The site on the CRISPR-associated endoribonuclease Cas2 posed a problem of mixed chemistry. Its strands presented aromatic and aliphatic side chains among arginines, lysines and acidic residues, so a nanobody had to cover a greasy surface while accommodating the charges around it.

Target sequence: MQADEVRFMWLMVFFDLPTRTKPQRRRANRFRQFLKKDGYIMLQFSVYARVCRGQDAVDKHVRRVRTSLPKEGSVRTLQVTDRQYGRMELMLGIAPKTEEIGSSQMVLL

Starting nanobody: QVQLQESGGGLVQAGGSLRLSCAVSGINIGNIHLYWYRQAPGKQRELVAIILTGDSTDYADSAKGRFTISRDNTKNTVYLQMDNLKPEDTAVYYCNAHHDMVRYWGQGTQVTVSS

Modelled complex:
């Protein structure tokens, strides 16, 4: 009777990588390029997200992040549902703004 | 400046087809991921189809087998071919891109499927 509906999820990746030296910056850039090529979008500097269809896709992409870890620094992952992701607010310390419908605009609430 | 503009919506009978277009200006679509969302009255906006820069695609279960996302880099346009439409597909359809930490949305195009 109940076939499980496969849901879209978002895999969020948070990292803190050293960038003091030229080799460190090069390694950090390689990790960012890996994420871009692997279907992630940049939400903030060092915060990336990828849409995943179901838990199997999340698990697959967590494994891919694990195998691509930089030598130094830290990486955290968090999965959320597409509904939770859509509720994400961008907040600034001044007047709030809204994500634009029709033409582009940064959402602040 | 990046702009997205959807077109191709309309009124169609159940079982029919529509092709939505999203014309993009200000960025080369070959270098970004593109998404189609929809929002039915009184419901939360939901993700319908995805096309990644490498042309990998994915779909919501409700759309799989009936909808096809594609793009034409020479026209800088992304498409959503919708076949075997159902009344449940009635919604405003939005294309969406993410570039330089900004999420861009089109104005949306209304799709109405009569039973």
């Amino acid at each position: 009777m109940q076939a499980d509906e496969v849901r879209f999820m978002w895999l969020m990746v948070f990292f803190d990588l050293p960038t003091r030296t030229k080799p460190q910056r090069r390694r950090a850039n390689r990790f960012r390029q890996f994420l871009k090529k692997d279907g992630y979008i940049m939400l903030q500097f060092s915060v990336y997200a990828r849409v995943c269809r179901g838990q199997d896709a999340v698990d697959k992409h967590v494994r891919r992040v694990r195998t691509s870890l930089p030598k130094e620094g830290s990486v955290r992952t968090l999965q959320v549902t597409d509904r939770q992701y859509g509720r994400m607010e961008l907040m600034l310390g001044i007047a709030p703004k809204t994500e634009e419908i029709g033409s582009s605009q940064m959402v602040l609430l | 400046q990046v702009q997205l503009q959807e077109s191709g919506g309309g009124l169609v009978q159940a079982g029919g087809s529509l092709r939505l277009s999203c014309a993009v200006s200000g960025i080369n679509i070959g270098n970004i991921h593109l998404y189609w969302y929809r929002q039915a009255p009184g419901k939360q906006r939901e993700l319908v189809a995805i096309i990644l820069t490498g042309d990998s695609t994915d779909y919501a279960d409700s759309a799989k087998g009936r909808f096809t996302i594609s793009r034409d880099n020479t026209k800088n346009t992304v498409y959503l071919q919708m076949d075997n439409l159902k009344p449940e597909d009635t919604a405003v359809y939005y294309c969406n891109a993410h570039h330089d930490m900004v999420r861009y949305w089109g104005q949306g195009t209304q799709v109405t499927v009569s039973s």

All structures and effects on binding were computed, not measured, and reflect a prediction model's assessment of the interface. Numbering is sequential along each chain rather than by an antibody scheme. Target residues are labelled Cas2, and all others belong to the nanobody.

## Variant 1

Tyr59 went to Lys, Arg103 to Leu and Tyr104 to Ser. The Tyr59 backbone had hydrogen-bonded to Cas2 Arg53, Arg103 had formed a salt bridge with Cas2 Glu99, and Tyr104 had no regular partner. Predicted binding was greatly reduced, so the starting design remained the current lead. The variant could not be placed reliably. Lysine near Cas2 Arg53 may have been repulsive, but no substitution was isolated.

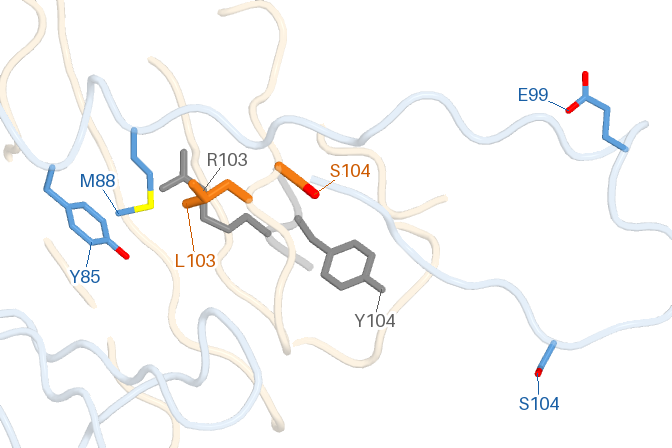
Arg103 to Leu and Tyr104 to Ser near Cas2 Tyr85 and Glu99, with old side chains gray, new ones orange and target residues blue. Dashes in these pictures mark polar contacts in a single prediction; some don't hold up in repeat predictions, and the text doesn't count them.

## Variant 2

In CDR2, Leu52, which only grazed Cas2 Gly39 and Arg50, was changed to Phe. This was predicted to improve binding, and the variant became the current lead. Phe52 lay against Cas2 Gly39, Arg50 and Val51, its broad ring probably covering surface left open by the glycine. That apparently outweighed losing the Asp58 salt bridge to Cas2 Arg53, the Gln44 hydrogen bond to Cas2 Arg83 and the Tyr35 contact with Cas2 Trp10.

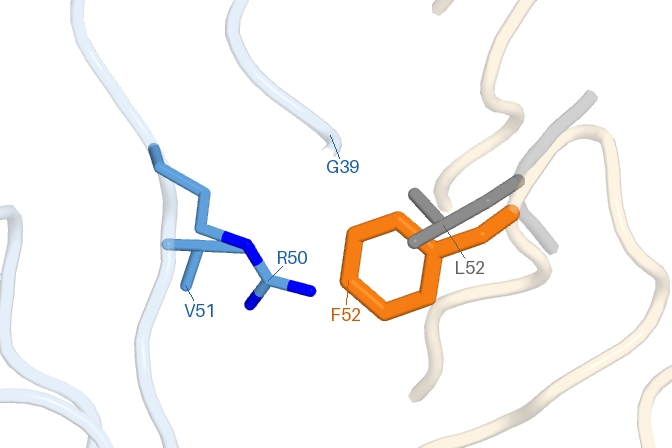
Leu52 to Phe beside Cas2 Gly39, Arg50 and Val51.

## Variant 3

Tyr59 to Phe came with Met101 to Leu and Val102 to Met in CDR3. Tyr59 had bonded to Cas2 Arg53, Met101 had touched Cas2 Met42 and Gln44, and Val102 had met Cas2 Thr98 and Glu99. Predicted binding was essentially unchanged, and the current lead stayed. In a shifted pose, Leu101 contacted Cas2 Met42 and Leu43, and Met102 reached Cas2 Ile101, perhaps an even trade. Phe59 kept the backbone hydrogen bond.

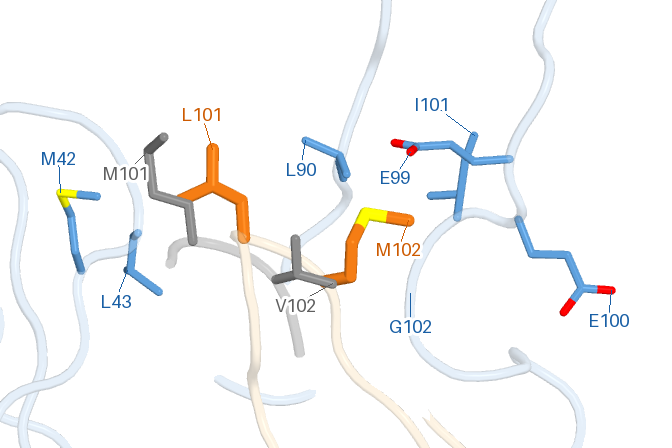
Met101 to Leu and Val102 to Met near Cas2 Met42, Leu43 and Ile101.

## Variant 4

Phe52 went to Ser, Tyr59 to Lys and Arg103 to Trp. Phe52 had covered the Cas2 Gly39 patch and Tyr59 had bonded to Cas2 Arg53, while Arg103 had paired with Cas2 Glu99 and made backbone bonds to Cas2 Thr98 and Glu100. The variant was predicted to bind far more weakly and was dropped. No dependable pose emerged. Losing the ring and reintroducing Lys59 were both plausible causes.

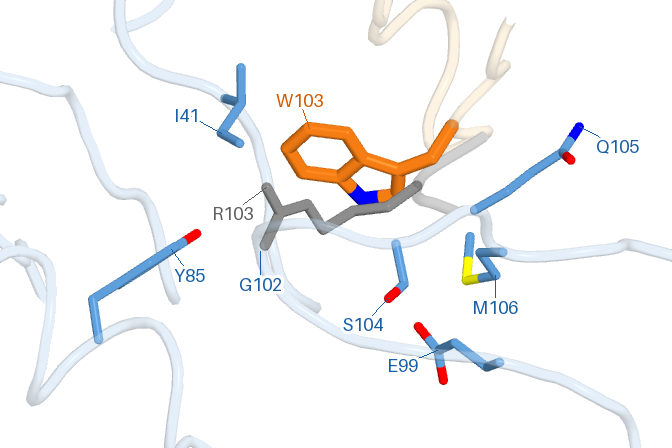
Arg103 to Trp near Cas2 Ile41, Tyr85 and Glu99.

## Variant 5

Ile50 to Ala was combined with Tyr59 to Leu and Arg103 to Asn. Ile50 had rested on Cas2 Phe8 and Val51, Tyr59 had bonded to Cas2 Arg53, and Arg103 had held Cas2 Thr98 through Glu100. Predicted binding improved, and all three substitutions were carried forward.

Ala50 only brushed Cas2 Val51, Leu59 preserved the backbone bond, and Asn103 had no stable partner. Tyr35 gained contact with Cas2 Ile41, so a smaller residue at 50 may have let the surfaces settle differently. The contacts, mostly losses, did not fully explain the gain.

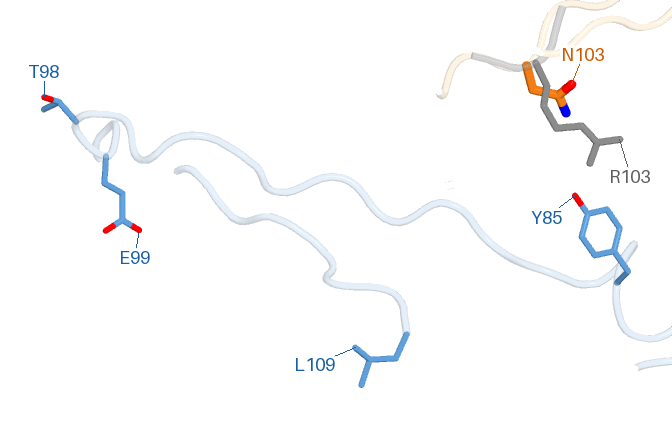
Arg103 to Asn near Cas2 Tyr85, Thr98 and Glu99.

## Variant 6

His33 went to Tyr, Phe52 to Met and Asp58 to Arg. His33 had hydrogen-bonded to the Cas2 Lys36 backbone and, like Phe52, touched Cas2 Gly39. Asp58 had lain against Cas2 Phe8 and Arg53. The set was predicted to impair binding severely and was discarded. Its placement was uncertain, but Arg58 may have repelled Cas2 Arg53, or Tyr33 may have been too bulky.

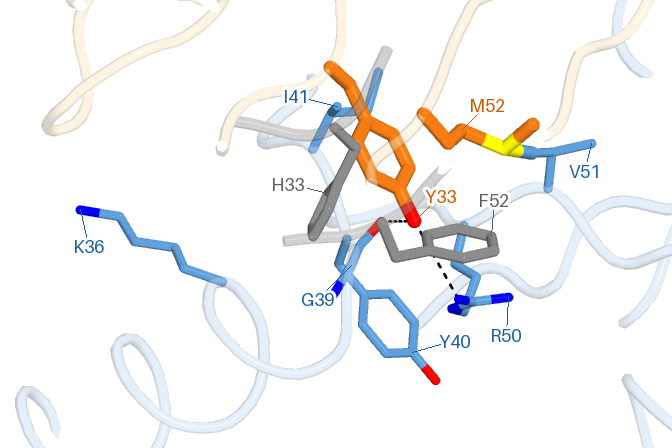
His33 to Tyr and Phe52 to Met near Cas2 Lys36, Gly39 and Arg50.

## Variant 7

Phe52, seated on Cas2 Gly39, Arg50 and Val51, was changed to Met alone. Predicted binding was reduced, so Phe stayed. Met52 made only glancing contact with those residues, suggesting that a flexible chain covered them less well than a flat ring. The His33 hydrogen bond also moved to the Cas2 Gly39 backbone, Tyr35 left Cas2 Ile41 for Cas2 Trp10 and Val51, and Leu47 lost Cas2 Val51.

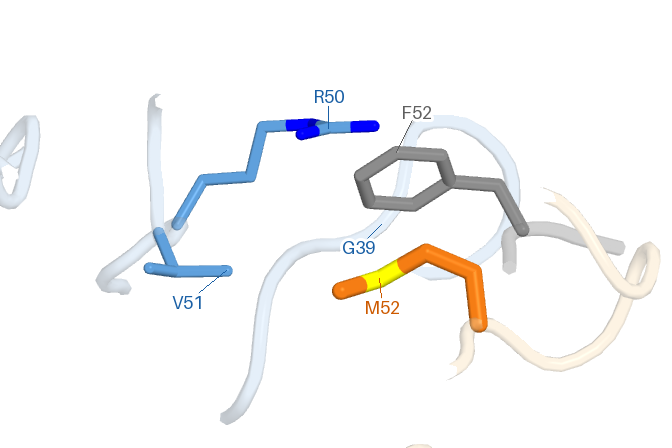
Phe52 to Met beside Cas2 Gly39, Arg50 and Val51.

## Variant 8

His33 to Thr joined His98 to Glu and Met101 to Asn. His33 had engaged Cas2 Lys36 and Gly39, His98 had leaned on Cas2 Ile41, and Met101 on Cas2 Met42 and Gln44. Predicted binding fell sharply, and none was kept. There was no trustworthy pose to inspect, though these smaller polar or charged residues probably suited the largely hydrophobic strand poorly.

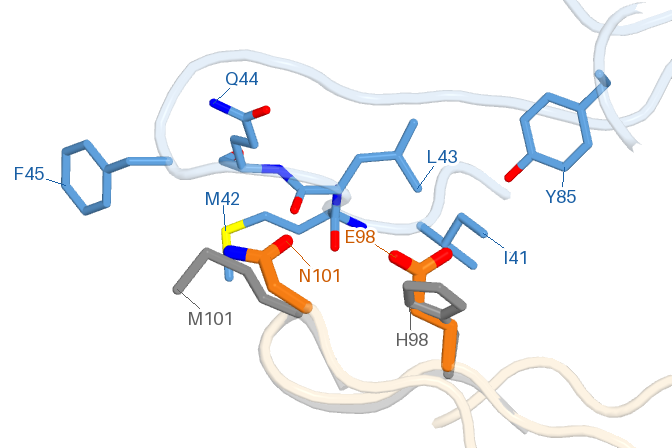
Met101 to Asn and His98 to Glu near Cas2 Ile41, Met42 and Gln44, with the variant overlaid on the earlier design's pose.

## Variant 9

Asn28, a CDR1 residue without a lasting target contact, went to Thr. Predicted binding was about the same, and Asn was retained. Thr28 also stayed clear of Cas2, which likely explained the tolerance, although Asp61 picked up a contact with Cas2 Glu5.

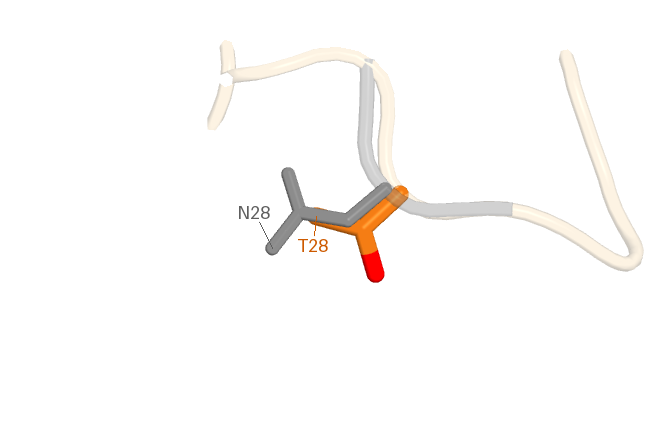
Asn28 to Thr, with no target residue near enough to draw.

## Variant 10

Tyr35, which rested against Cas2 Ile41, was replaced by Ser. This substitution alone was predicted to impair binding greatly and was rejected. The nanobody no longer had a well-defined position on Cas2. Serine was probably too short and polar to fill the ring's space over the hydrophobic strands.

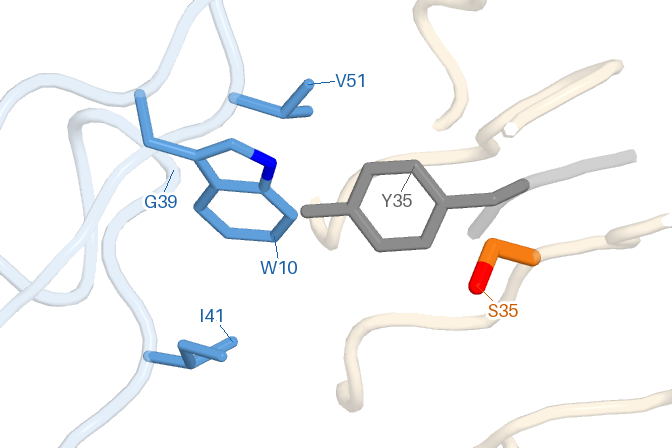
Tyr35 to Ser among Cas2 Trp10, Gly39, Ile41 and Val51.

## Variant 11

Thr53, in slight contact with Cas2 Lys37, went to Pro. The variant was predicted to bind much more weakly and was set aside. Pro53 had no consistent partner, His33 lost its bond to Cas2 Lys36, and Tyr35 moved from Cas2 Ile41 to Cas2 Trp10. Proline restricts the backbone and lacks an amide hydrogen, so it may have distorted CDR2 beside Phe52.

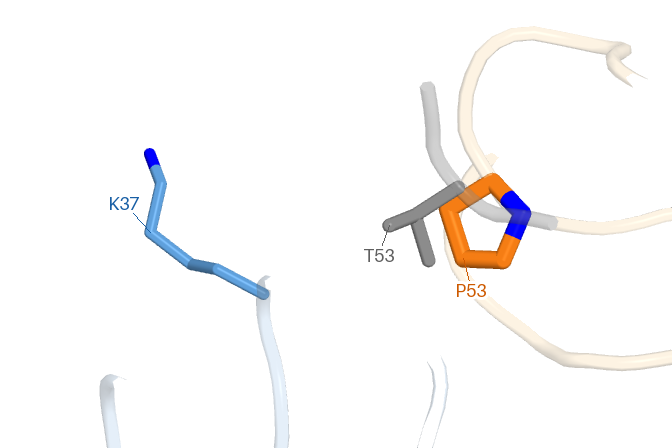
Thr53 to Pro beside Cas2 Lys37.

## Variant 12

Met101, lying against Cas2 Met42 and Gln44, was changed to Leu by itself. Predicted binding was effectively unchanged, and Met stayed. Leu101 reached the same residues, suggesting that another hydrophobic chain of similar size could serve here.

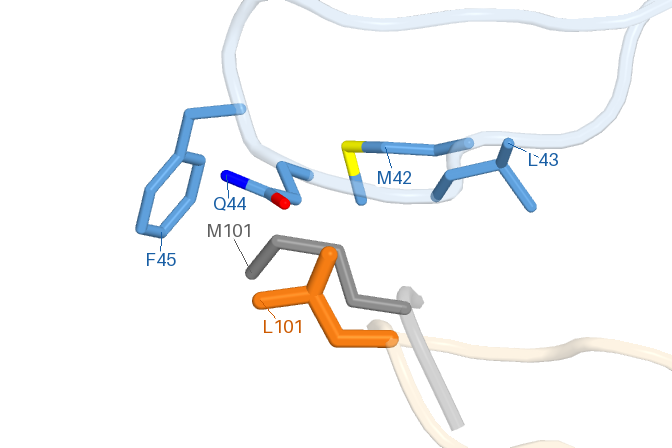
Met101 to Leu near Cas2 Met42 and Gln44, with the old binder overlaid on the new pose.

## Variant 13

Ala50 went to His, Asp58 to Asn and Asp100 to Asn. Ala50 had skimmed Cas2 Val51, Asp58 had contacted Cas2 Phe8 and Arg53, and Asp100 had just reached Cas2 Met42. Predicted binding was strongly reduced, leaving the current lead in place.

His50 pressed on Cas2 Val51, Asn58 kept its neighbours, and Asn100 had no steady partner. Leu47 lost Cas2 Val51, Tyr35 lost Cas2 Ile41, and His33 lost its bond to Cas2 Lys36. Crowding at 50 or removal of negative charge near Cas2 Arg53 could have contributed.

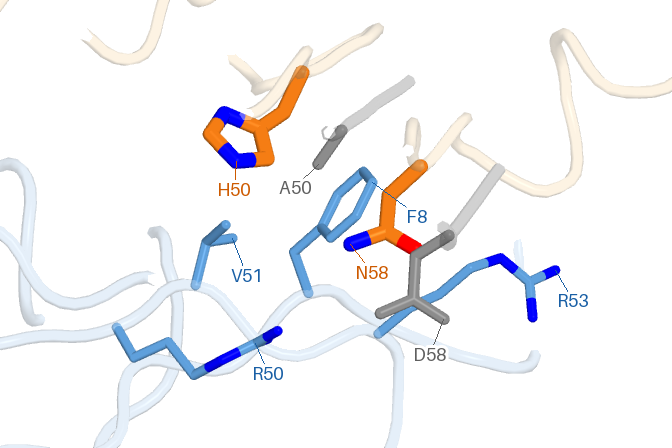
Asp58 to Asn and Ala50 to His near Cas2 Phe8, Val51 and Arg53.

## Variant 14

Gly30 to Ser accompanied Leu59 to Tyr and Met101 to Gly. Gly30 had no regular contact, Leu59 had bonded to Cas2 Arg53, and Met101 had covered Cas2 Met42 and Gln44. The combination was predicted to impair binding and was not adopted. Ser30 remained free and Tyr59 kept the backbone bond, but Gly101 only skirted Cas2 Met42 and Leu43. Lost hydrophobic contact was a likely contributor.

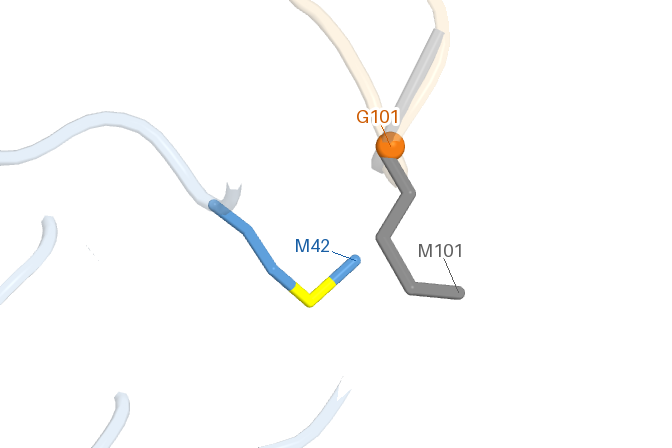
Met101 to Gly beside Cas2 Met42, with the old binder overlaid on the new pose.

## Variant 15

Phe52 went to Leu, Asp100 to Leu and Met101 to Gly. Phe52 had covered the Cas2 Gly39 patch, Asp100 had grazed Cas2 Met42, and Met101 had touched Cas2 Met42 and Gln44. Much weaker binding was predicted, and the variant was dropped. All three new residues made only faint contact, and His33, Tyr35 and Leu47 lost the same partners as with Met52. Thinning two contact patches together probably accounted for the decline.

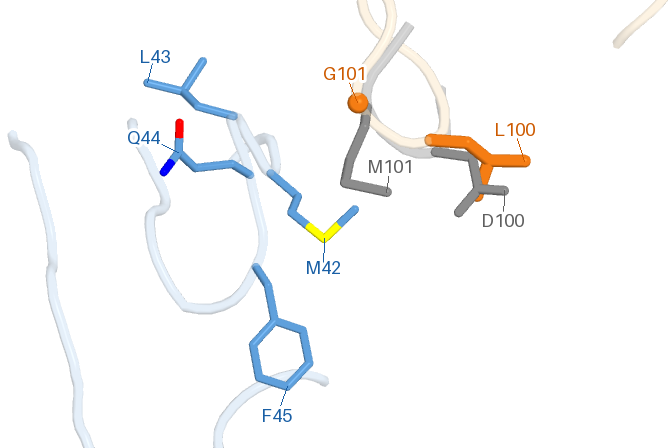
Met101 to Gly and Asp100 to Leu near Cas2 Met42, Leu43 and Gln44.

## Variant 16

Phe52 to Leu and Met101 to Gly recurred, now with Ser56 to Asn. Ser56 had no stable partner, whereas Phe52 and Met101 had covered the patches around Cas2 Gly39 and Met42. Predicted binding was greatly reduced, and the current lead stood. Leu52 and Gly101 scarcely reached their patches, and Asn56 stayed free. The recurrence pointed to the shared pair of substitutions as the likely cause.

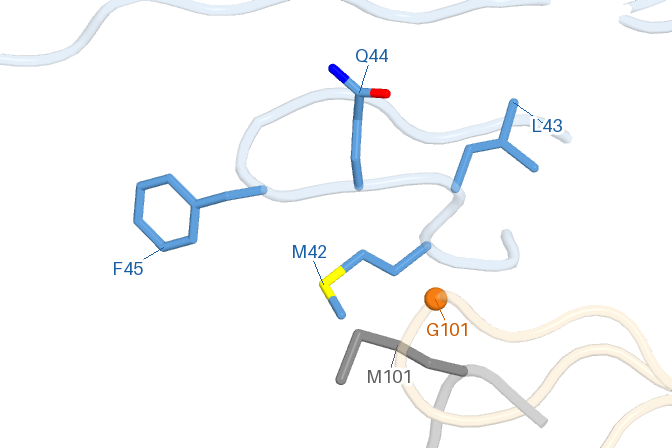
Met101 to Gly near Cas2 Met42, Leu43, Gln44 and Phe45.

## Variant 17

Ile32 went to Leu, Gly54 to Asn and Tyr104 to Leu, one in each CDR. None of the old residues had touched Cas2 consistently. The variant was predicted to bind more tightly and became the current lead. The new residues also lacked stable contacts, while Asp61 came against the similarly charged Cas2 Glu5. These contacts did not explain the improvement, though an effect on loop shape was possible.

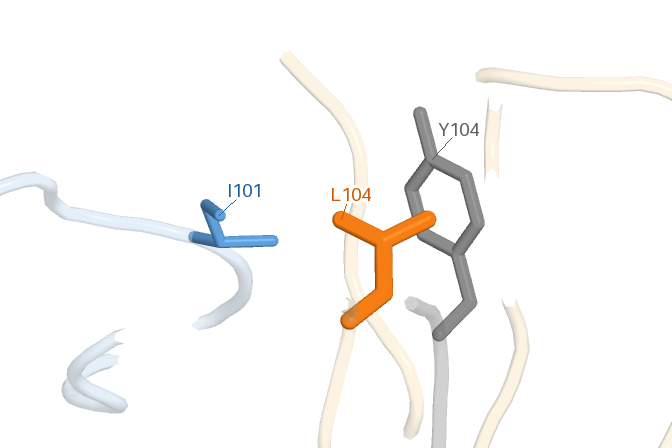
Tyr104 to Leu near Cas2 Ile101.

## The final design and what the predictions favor

Variant 17 was the best overall, with a confidently modelled interface and far better predicted binding than the start. It carried Ile32 to Leu, Ile50 to Ala, Leu52 to Phe, Gly54 to Asn, Tyr59 to Leu, Arg103 to Asn and Tyr104 to Leu.

Final nanobody: QVQLQESGGGLVQAGGSLRLSCAVSGINIGNLHLYWYRQAPGKQRELVAAIFTNDSTDLADSAKGRFTISRDNTKNTVYLQMDNLKPEDTAVYYCNAHHDMVNLWGQGTQVTVSS

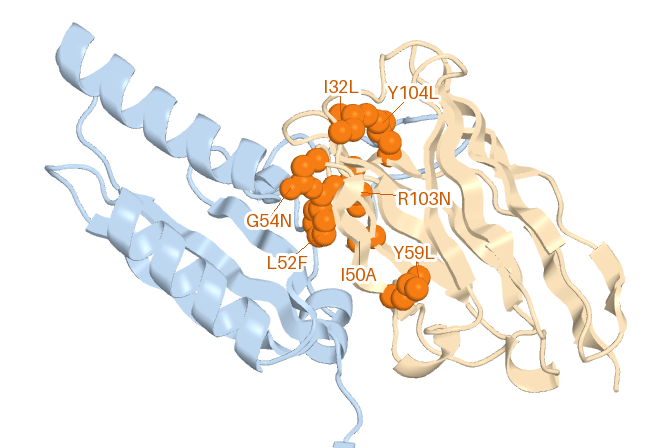
The final complex, with Cas2 pale blue, the nanobody pale orange and side chains that differ from the start as orange spheres.

The predictions favor aromatic cover of the Cas2 strands, with Phe52 over Cas2 Gly39, Arg50 and Val51, and Tyr35 on Cas2 Ile41. Single substitutions supported both. Position 101 appears to want Met or Leu against Cas2 Met42. On the weaker evidence of combined substitutions, they also favor a small residue at 50, His33 by the Cas2 Lys36 backbone, His98 on Cas2 Ile41 and Asp58 beside Cas2 Arg53.

Leu47 and Ala60 on Cas2 Phe8, and the Asp61 salt bridge to Cas2 Arg53, were part of the interface but never varied. Position 59 bonded through its backbone with Tyr, Phe or Leu, and the salt bridge at 103 was dispensable. The predictions argue against replacing the rings at 35 and 52 or placing proline at 53 and, less certainly, against positive charge at 58 or 59 and Gly or Asn at 101.